Student: How does a binder grip a surface where the hydrophobic side chains are scattered among asparagines and positively charged residues? That is the problem at this site on a zinc finger CHC2-type domain-containing protein from Planctomycetia.

The target sequence is: MIDPDRLRRVRNELPMAVLIAALGRDGPPSKIRDGRFIFLCPHCGEMDAAVNPRNNLGHCFACAKNLNTIDLVMRLGYDFVTAVAVLEGLLERHCSRRPKGGTTLPAR

The starting minibinder is: MSPEQRAIKLVIKAAKRLGRNYRKGVKAGKNPEDPIVMEIAFAIEDIFEEHGVEDLDLMDKVYDAAKALILEKKEEPLYRLAKEQ

A model of the two together, with the target as the first chain:
């Protein structure tokens, strides 16, 4: 149904930490523990989900589930198609926020 | 051999090594479970990524089976998952 390239982009190009920050109050609480990004597992409610930055997957050590960005958004109550659309909007904003070299007039 | 079966065979190898490390740590009076469980969880994710395996339900099952091998020396669940692929 959905183009596989769109799915791959929202899974891999939107870092889990960026997604969770962008969700704000709607997303799981999160913190840094021993230099690692940890978030409240949406499946079991324990603050024990960690992100593997090499593949952008979360793993909850309390309930043993793995989750990607789509899984996270669906746990907020969205169906699959809507979750992908939400993620695409967030990915577009993430890519647009990157600083770009601009022309600044030199100081006098 | 399917990418799933290849991936799980590598997980078996990793889980056996981590199981030996776990038992050495316990014998030495340490509590090695948490770092070893984290290591296998991330290794499984890395192995699946390397083989293009995107099936998260399978990944969850492989993690549970790998943990049983490491912590309890129960090999059968992980070998069965490999055969099923």
């Amino acid at each position: 149904m959905i183009d596989p390239d769109r799915l791959r982009r929202v899974r891999n190009e939107l870092p889990m930490a960026v997604l969770i920050a962008a969700l704000g109050r709607d997303g799981p609480p999160s913190k840094i523990r021993d230099g690692r990004f940890i978030f409240l597992c949406p499946h079991c409610g324990e603050m024990d989900a960690a992100v593997n930055p090499r593949n952008n997957l979360g793993h909850c050590f309390a309930c043993a589930k793995n989750l990607n960005t789509i899984d996270l958004v669906m746990r907020l109550g969205y169906d699959f198609v809507t979750a992908v659309a939400v993620l695409e909007g967030l990915l577009e904003r993430h890519c647009s926020r990157r600083p770009k070299g601009g022309t600044t007039l030199p100081a006098r | 051999m399917s990418p799933e079966q290849r991936a799980i065979k590598l997980v078996i190898k990793a889980a056996k090594r981590l199981g030996r490390n776990y038992r050495k740590g316990v014998k030495a009076g340490k509590n090695p479970e948490d770092p070893i469980v984290m290591e296998i969880a991330f290794a499984i994710e890395d192995i699946f990524e390397e083989h293009g395996v995107e099936d998260l339900d399978l990944m969850d099952k492989v993690y549970d089976a790998a943990k049983a091998l490491i912590l309890e020396k129960k090999e059968e669940p992980l070998y069965r998952l490999a055969k099923e692929q």

Tutor: It has to cover the hydrophobic groups while finding partners for the polar ones it takes out of water. This binder lays helices 2 and 3 against the target's strands and loops. All the structures and binding outcomes here are computer predictions, with no measurement behind them.

Student: Call the best design at any moment the template. In binder helix 2, F42 rests against target N52 and F61. Say whether F42S raises predicted binding.

Tutor: It doesn't; it lowers it sharply. The mutant has no reliable bound pose, so there are no new contacts to describe. Serine is probably too small to cover the surface that the ring does.

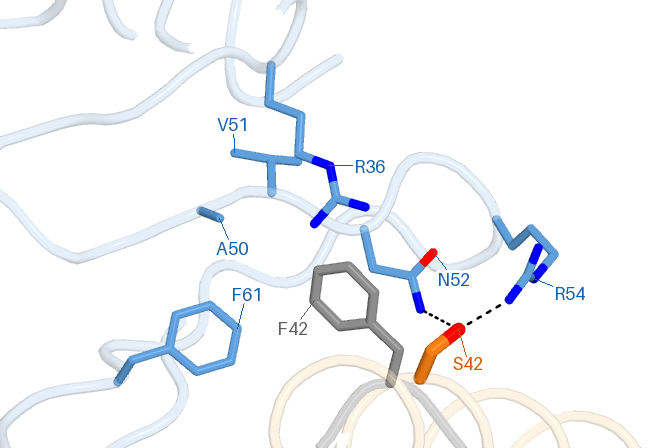
F42S is shown with target R36, A50, V51, N52, R54 and F61, the old side chain in gray, the new in orange and the target residues in blue. Throughout, dashed lines are the polar contacts of just the one model drawn; only those that persist from model to model count as bonds in the text.

Student: Binder E54, in a loop, forms a salt bridge with target R11. Is it true that E54Y would leave binding unaffected?

Tutor: No, predicted binding rises greatly, and this mutant becomes the template. Tyrosine lies against target R11. Binder E49 gains a hydrogen bond to target N12, and binder L56 trades target L57 for N66. A ring against arginine may be worth more than a salt bridge that competes with water.

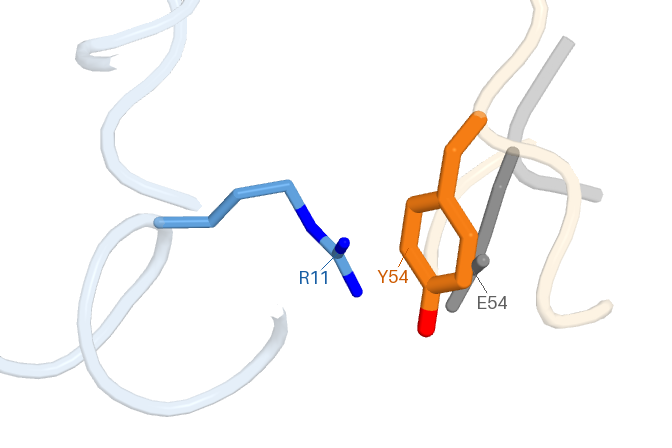
E54Y is shown beside target R11.

Student: Binder A41 touches target H59 and F61, and its neighbor F42 meets target N52 and F61. Is A41S with F42Y predicted to improve on the template?

Tutor: No, it is a big step backward, with no dependable pose. Each mutation adds a hydroxyl that may be costly to bury, but their effects can't be separated.

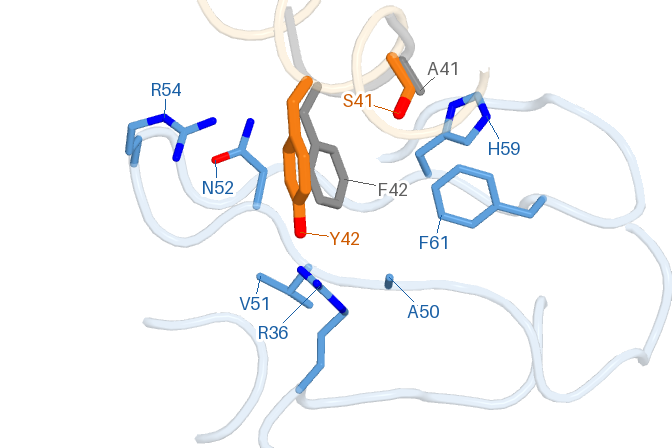
A41S and F42Y are laid onto the earlier pose, with target R36, A50, V51, N52, R54, H59 and F61.

Student: In binder helix 3, M59 lies against target L57 and N66. Which direction does binding move with M59H?

Tutor: Steeply downward in the prediction, and the binder's placement becomes uncertain. A rigid, polar ring probably fits poorly where the flexible methionine sits.

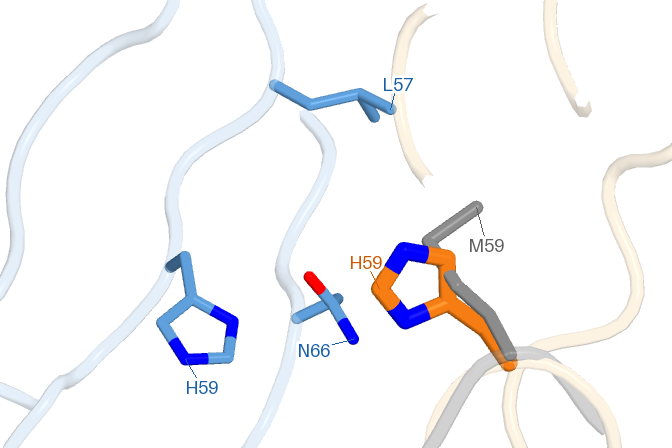
M59H is overlaid on the earlier pose, near target L57, H59 and N66.

Student: Binder D60 touches target K65 and hydrogen bonds to both the backbone and the side chain of target N66. Does D60I raise binding?

Tutor: It doesn't; predicted binding falls a long way, and no convincing complex emerges. Isoleucine's side chain can't make either hydrogen bond, which likely leaves target N66 short of partners.

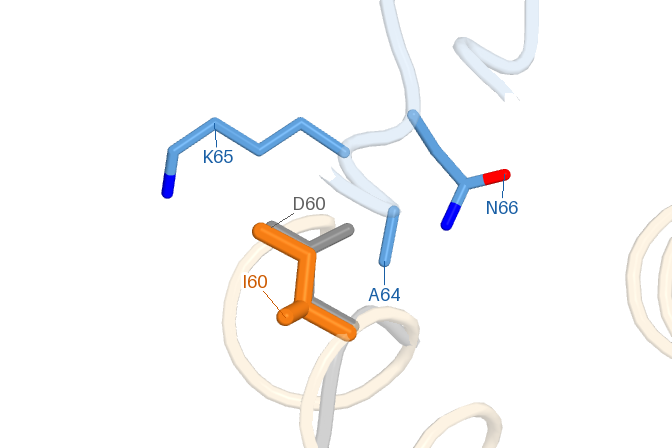
D60I is laid onto the earlier pose, beside target A64, K65 and N66.

Student: Back at binder M59, with its contacts to target L57 and N66, would the conservative M59L leave binding unaffected?

Tutor: No, computed binding drops heavily. Leucine keeps the contact with target N66 but misses L57, and binder L56 loses target N66. Taken with the histidine mutant, this suggests that methionine's reach and flexibility matter, beyond its being hydrophobic.

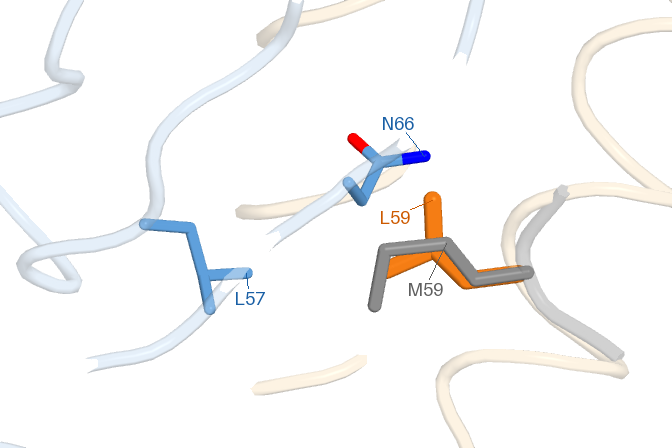
M59L is shown with target L57 and N66.

Student: Binder M38 touches target F61, while binder Y63 covers target H59 and A64. Is M38E with Y63I a predicted improvement?

Tutor: No, it is a major setback, without a trustworthy pose. A charge beside target F61 could hurt, as could the loss of the tyrosine ring, and this pair doesn't tell us which.

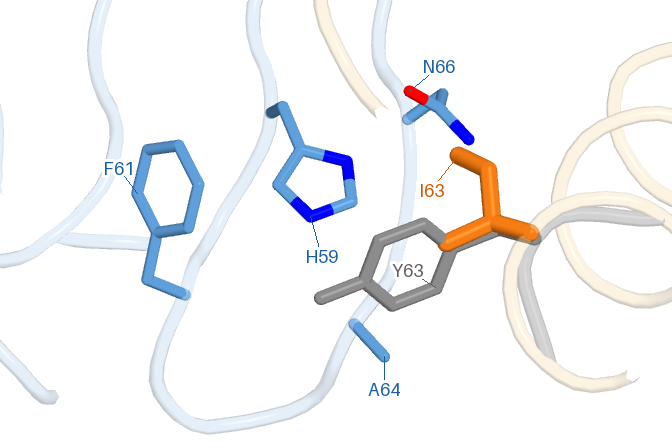
Y63I is overlaid on the earlier pose, with target H59, F61, A64 and N66.

Student: Suppose only that tyrosine over target H59 and A64 changes. Which way does binding move with Y63K?

Tutor: Far downward, by prediction, again with no settled pose. Lysine lacks the broad aromatic face and brings positive charge to a site already rich in it. Either could explain the loss.

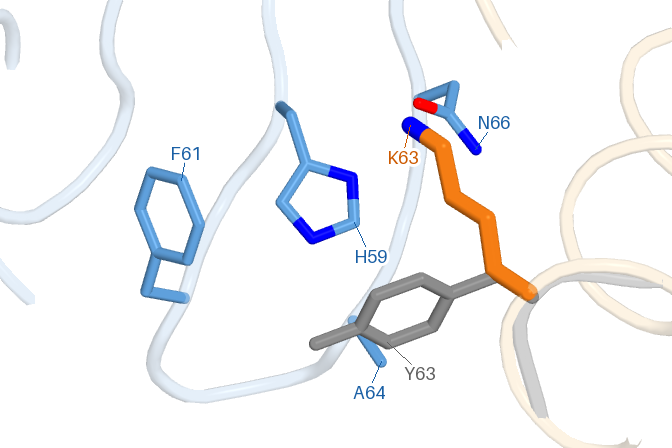
Y63K is laid onto the earlier pose, among target H59, F61, A64 and N66.

Student: Binder L56, in helix 3, nestles against target N66, L67 and N68. Say whether L56H raises binding.

Tutor: It doesn't; modelled binding is much weaker, and the binder can't be placed with confidence. Polar, flat histidine is probably a poor substitute for leucine against target L67.

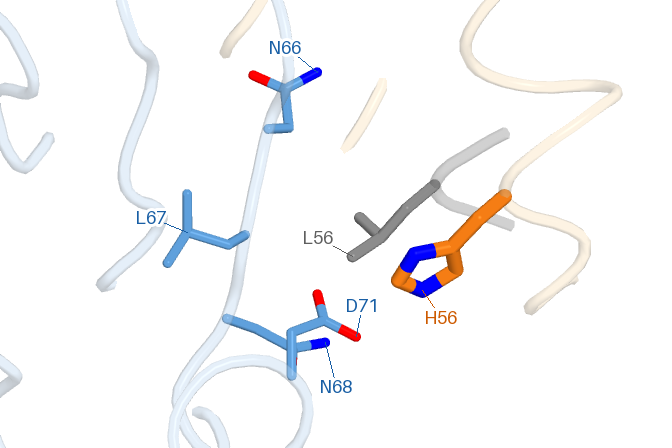
L56H is shown with target N66, L67, N68 and D71.

Student: Then keep that spot by target N66, L67 and N68 hydrophobic. Is it true that L56F would make no difference?

Tutor: No, predicted binding drops steeply here too. Phenylalanine touches target L57 and L67 but gives up N66 and N68. Binder M38 gains target R36, binder F42 gains target V51, and the backbone of binder E45 hydrogen bonds to target N55, while binder E49 loses its bond to target N12. The larger ring seems to shift the interface, and new contacts need not mean a better fit.

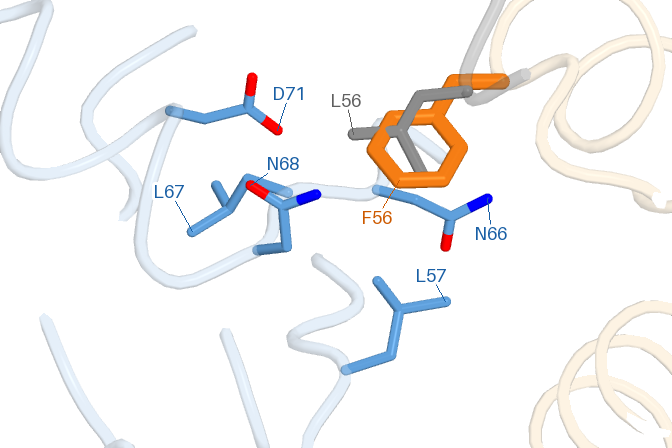
L56F is shown with target L57, N66, L67, N68 and D71.

Student: In helix 2, binder E45 hydrogen bonds to target N52 and leans on target L57. Is E45Q predicted to improve on the template?

Tutor: Yes, by a wide margin, so the template now carries E54Y and E45Q. Glutamine keeps both contacts and adds hydrogen bonds to target N66 and the backbone of target G58. Binder M38 also picks up target R36, and binder E49 picks up target L57. A carboxylate only accepts hydrogen bonds, whereas an amide also donates them and costs less to bury, which likely suits this polar patch.

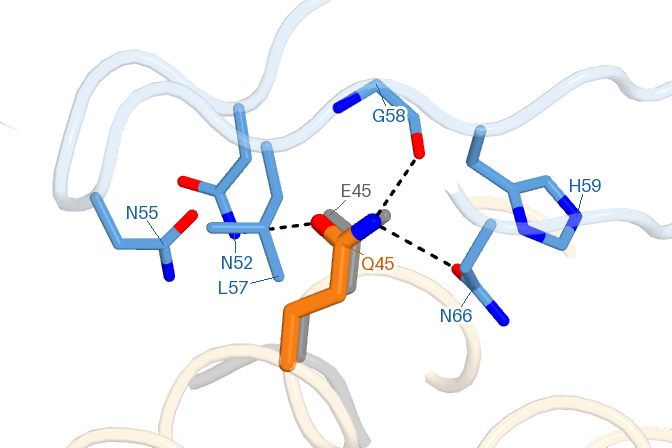
E45Q is shown among target N52, N55, L57, G58, H59 and N66.

Student: So binder Q45 links target N52, G58 and N66 while touching L57. Which direction does binding move with Q45F?

Tutor: Sharply downward in the prediction, with no credible pose. Phenylalanine can't supply those hydrogen bonds and may also crowd the site.

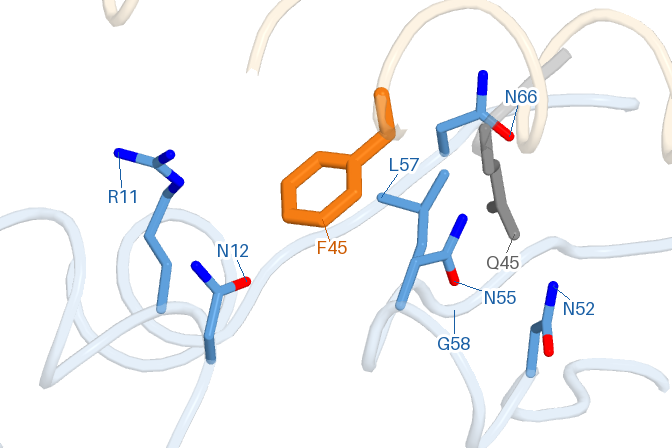
Q45F is shown with target R11, N12, N52, N55, L57, G58 and N66.

Student: Binder E49 hydrogen bonds to target N12 and touches target N55 and L57. Binder D64 only grazes target A64. Does E49I with D64L raise binding?

Tutor: It does, a clear predicted gain, and both join the template. Binder I49 stays against target N55 and L57 without the hydrogen bond, and binder L64 settles onto target A64. Target N68 gains a hydrogen bond from binder Y54 and a contact with binder L56. Hydrophobic side chains plausibly suit target L57 and A64 better than acids do, though neither mutation can be credited alone.

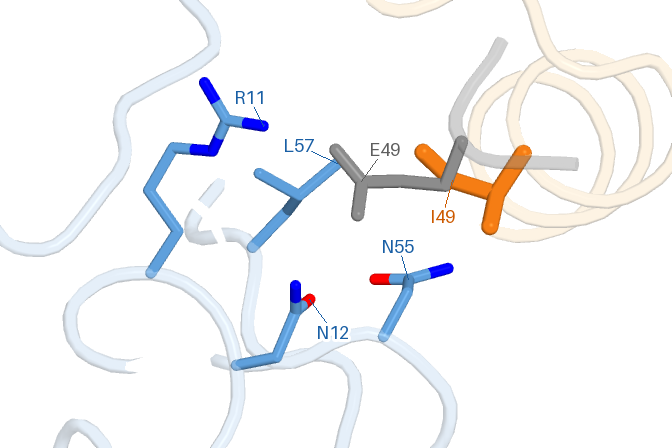
E49I is shown near target R11, N12, N55 and L57.

Student: Binder L56 now meets target L57, L67 and N68, and binder L64 meets target A64. Would L56V with L64F leave binding unaffected?

Tutor: No, expected binding falls greatly. Valine touches only target N66, while phenylalanine stays on target A64. Binder V37 loses target F61, binder F42 trades target V51 for F61, and binder Y54 loses its bond to target N68. Valine may be too short, but the added bulk at binder position 64 could contribute as well.

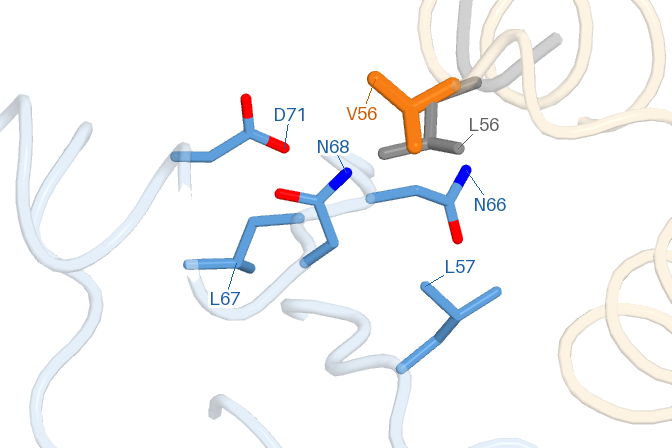
L56V is shown with target L57, N66, L67, N68 and D71.

Student: Return to binder Q45, hydrogen bonded to target N52, G58 and N66. Is Q45T a predicted improvement?

Tutor: No, it is roughly equal, and the template keeps glutamine. Threonine retains target N52 and L57, and bonds to target N55 through both its side chain and its backbone. Binder M59 loses target N66. The new hydrogen bonds may make up for what is lost.

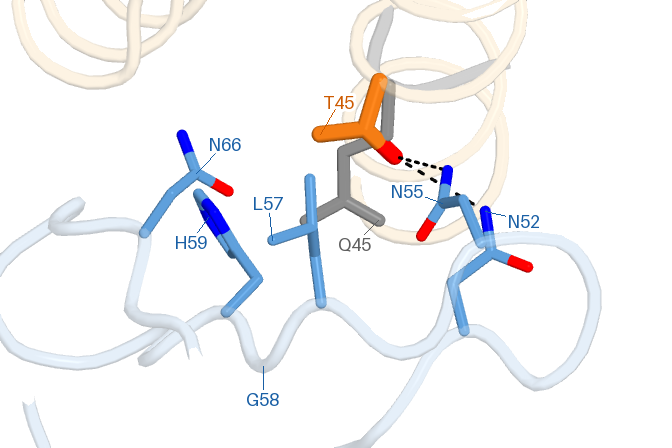
Q45T is shown among target N52, N55, L57, G58, H59 and N66.

Student: In this template, binder F42 sits on target A50, V51 and N52, and its backbone hydrogen bonds to that asparagine. Which way does binding move with F42K?

Tutor: Predicted binding goes far downward, and no clear pose remains. Like serine, lysine probably can't replace the ring's packing, and its charge may be unwelcome near target R54.

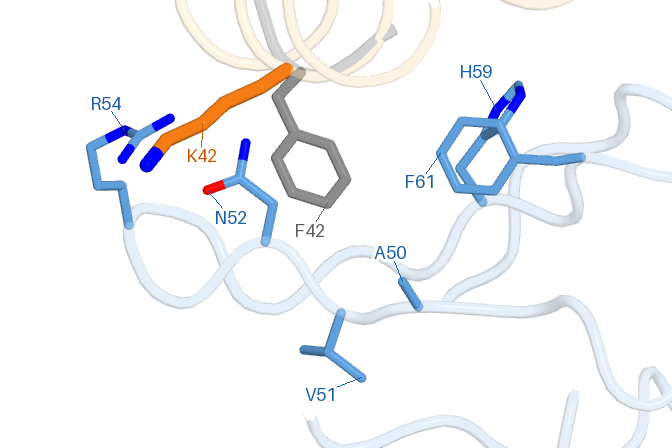
F42K is overlaid on the earlier pose, with target A50, V51, N52, R54, H59 and F61.

Student: Consider binder Q45 again, between target N52, L57, G58 and N66. Say whether Q45W raises binding.

Tutor: It doesn't; computed binding is far lower, and the complex is poorly defined. Tryptophan can donate a hydrogen bond, but it is likely too bulky for a space that takes glutamine or threonine.

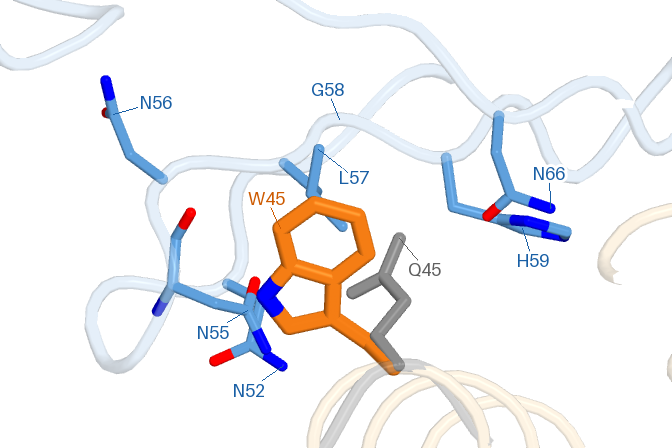
Q45W is laid onto the earlier pose, with target N52, N55, N56, L57, G58, H59 and N66.

Student: Binder A68, farther along helix 3, has no consistent contact with the target. Is it true that A68E would leave binding unaffected?

Tutor: Yes, predicted binding is essentially unchanged, and the template keeps alanine. Glutamate finds no lasting partner either, presumably because the position lies outside the interface.

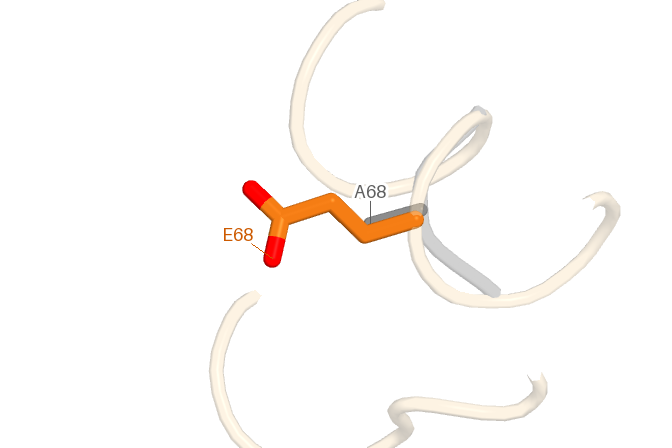
A68E is shown with no target residue close enough to draw.

Student: Binder M38 touches target R36 and F61, and binder Q45 has its bonds to target N52, G58 and N66. Is M38I with Q45I predicted to beat the template?

Tutor: No, it is a long step backward. Binder I38 keeps only target F61, and binder I45 touches target N55, L57 and N66 without hydrogen bonding. Binder F42 loses its backbone bond to target N52, binder D46 stops packing against target R54, and binder I49 leaves target L57. Unsatisfied polar groups around binder position 45 are a plausible cause, but M38I may share the blame.

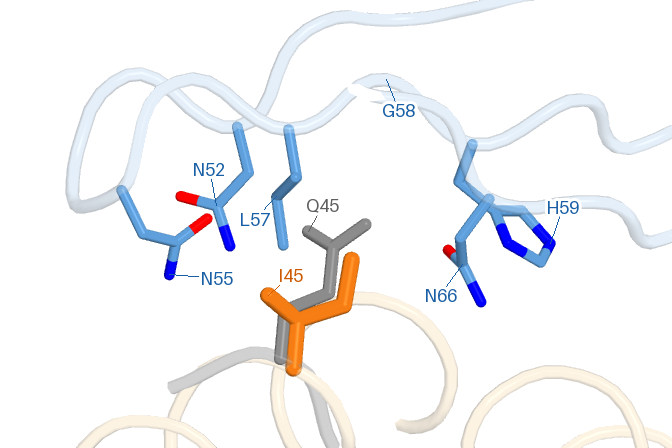
Q45I is shown with target N52, N55, L57, G58, H59 and N66.

Student: Which design ranks best overall?

Tutor: The one carrying E45Q, E49I, E54Y and D64L. It is predicted to bind far better than the start, and its interface is modelled with confidence.

Its sequence is: MSPEQRAIKLVIKAAKRLGRNYRKGVKAGKNPEDPIVMEIAFAIQDIFIEHGVYDLDLMDKVYLAAKALILEKKEEPLYRLAKEQ

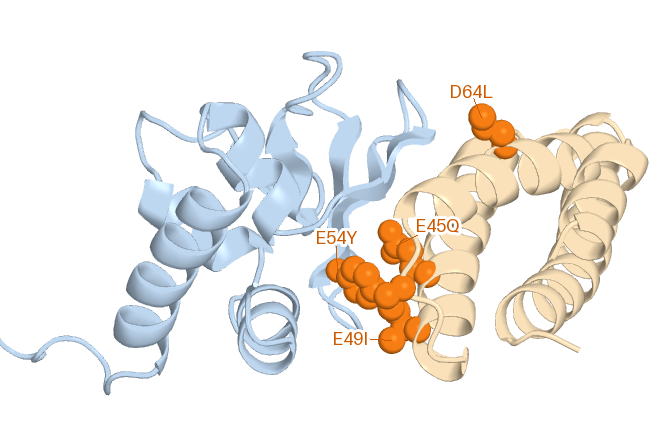
The whole final complex is shown with the target in pale blue, the binder in pale orange and the side chains that differ from the start as orange spheres.

Student: What does this target want from a binder, then?

Tutor: The predictions favor well-placed hydrogen bonds surrounded by closely fitted hydrophobic side chains. At binder position 45, they prefer a neutral polar residue, glutamine or threonine, among the target's asparagines. They also favor keeping binder D60 paired with target N66. Binder D46 bonds to target N52, R54 and N55, though no mutant tests it.

Around those, they favor aromatic rings on the binder: F42 over target A50 to N52, Y54 against target R11, and Y63 over target H59 and A64. Binder L56 and M59 appear to need their particular shapes, since even hydrophobic replacements fare badly. Binder I49 and L64 are favored as a pair. Binder V37, M38 and A41 cover target F61, but their individual worth is unresolved.

The predictions argue against large rings at binder positions 45 and 56, small or charged residues at 42, lysine at 63, and trading the hydrogen bonds at 45 or 60 for hydrophobic bulk.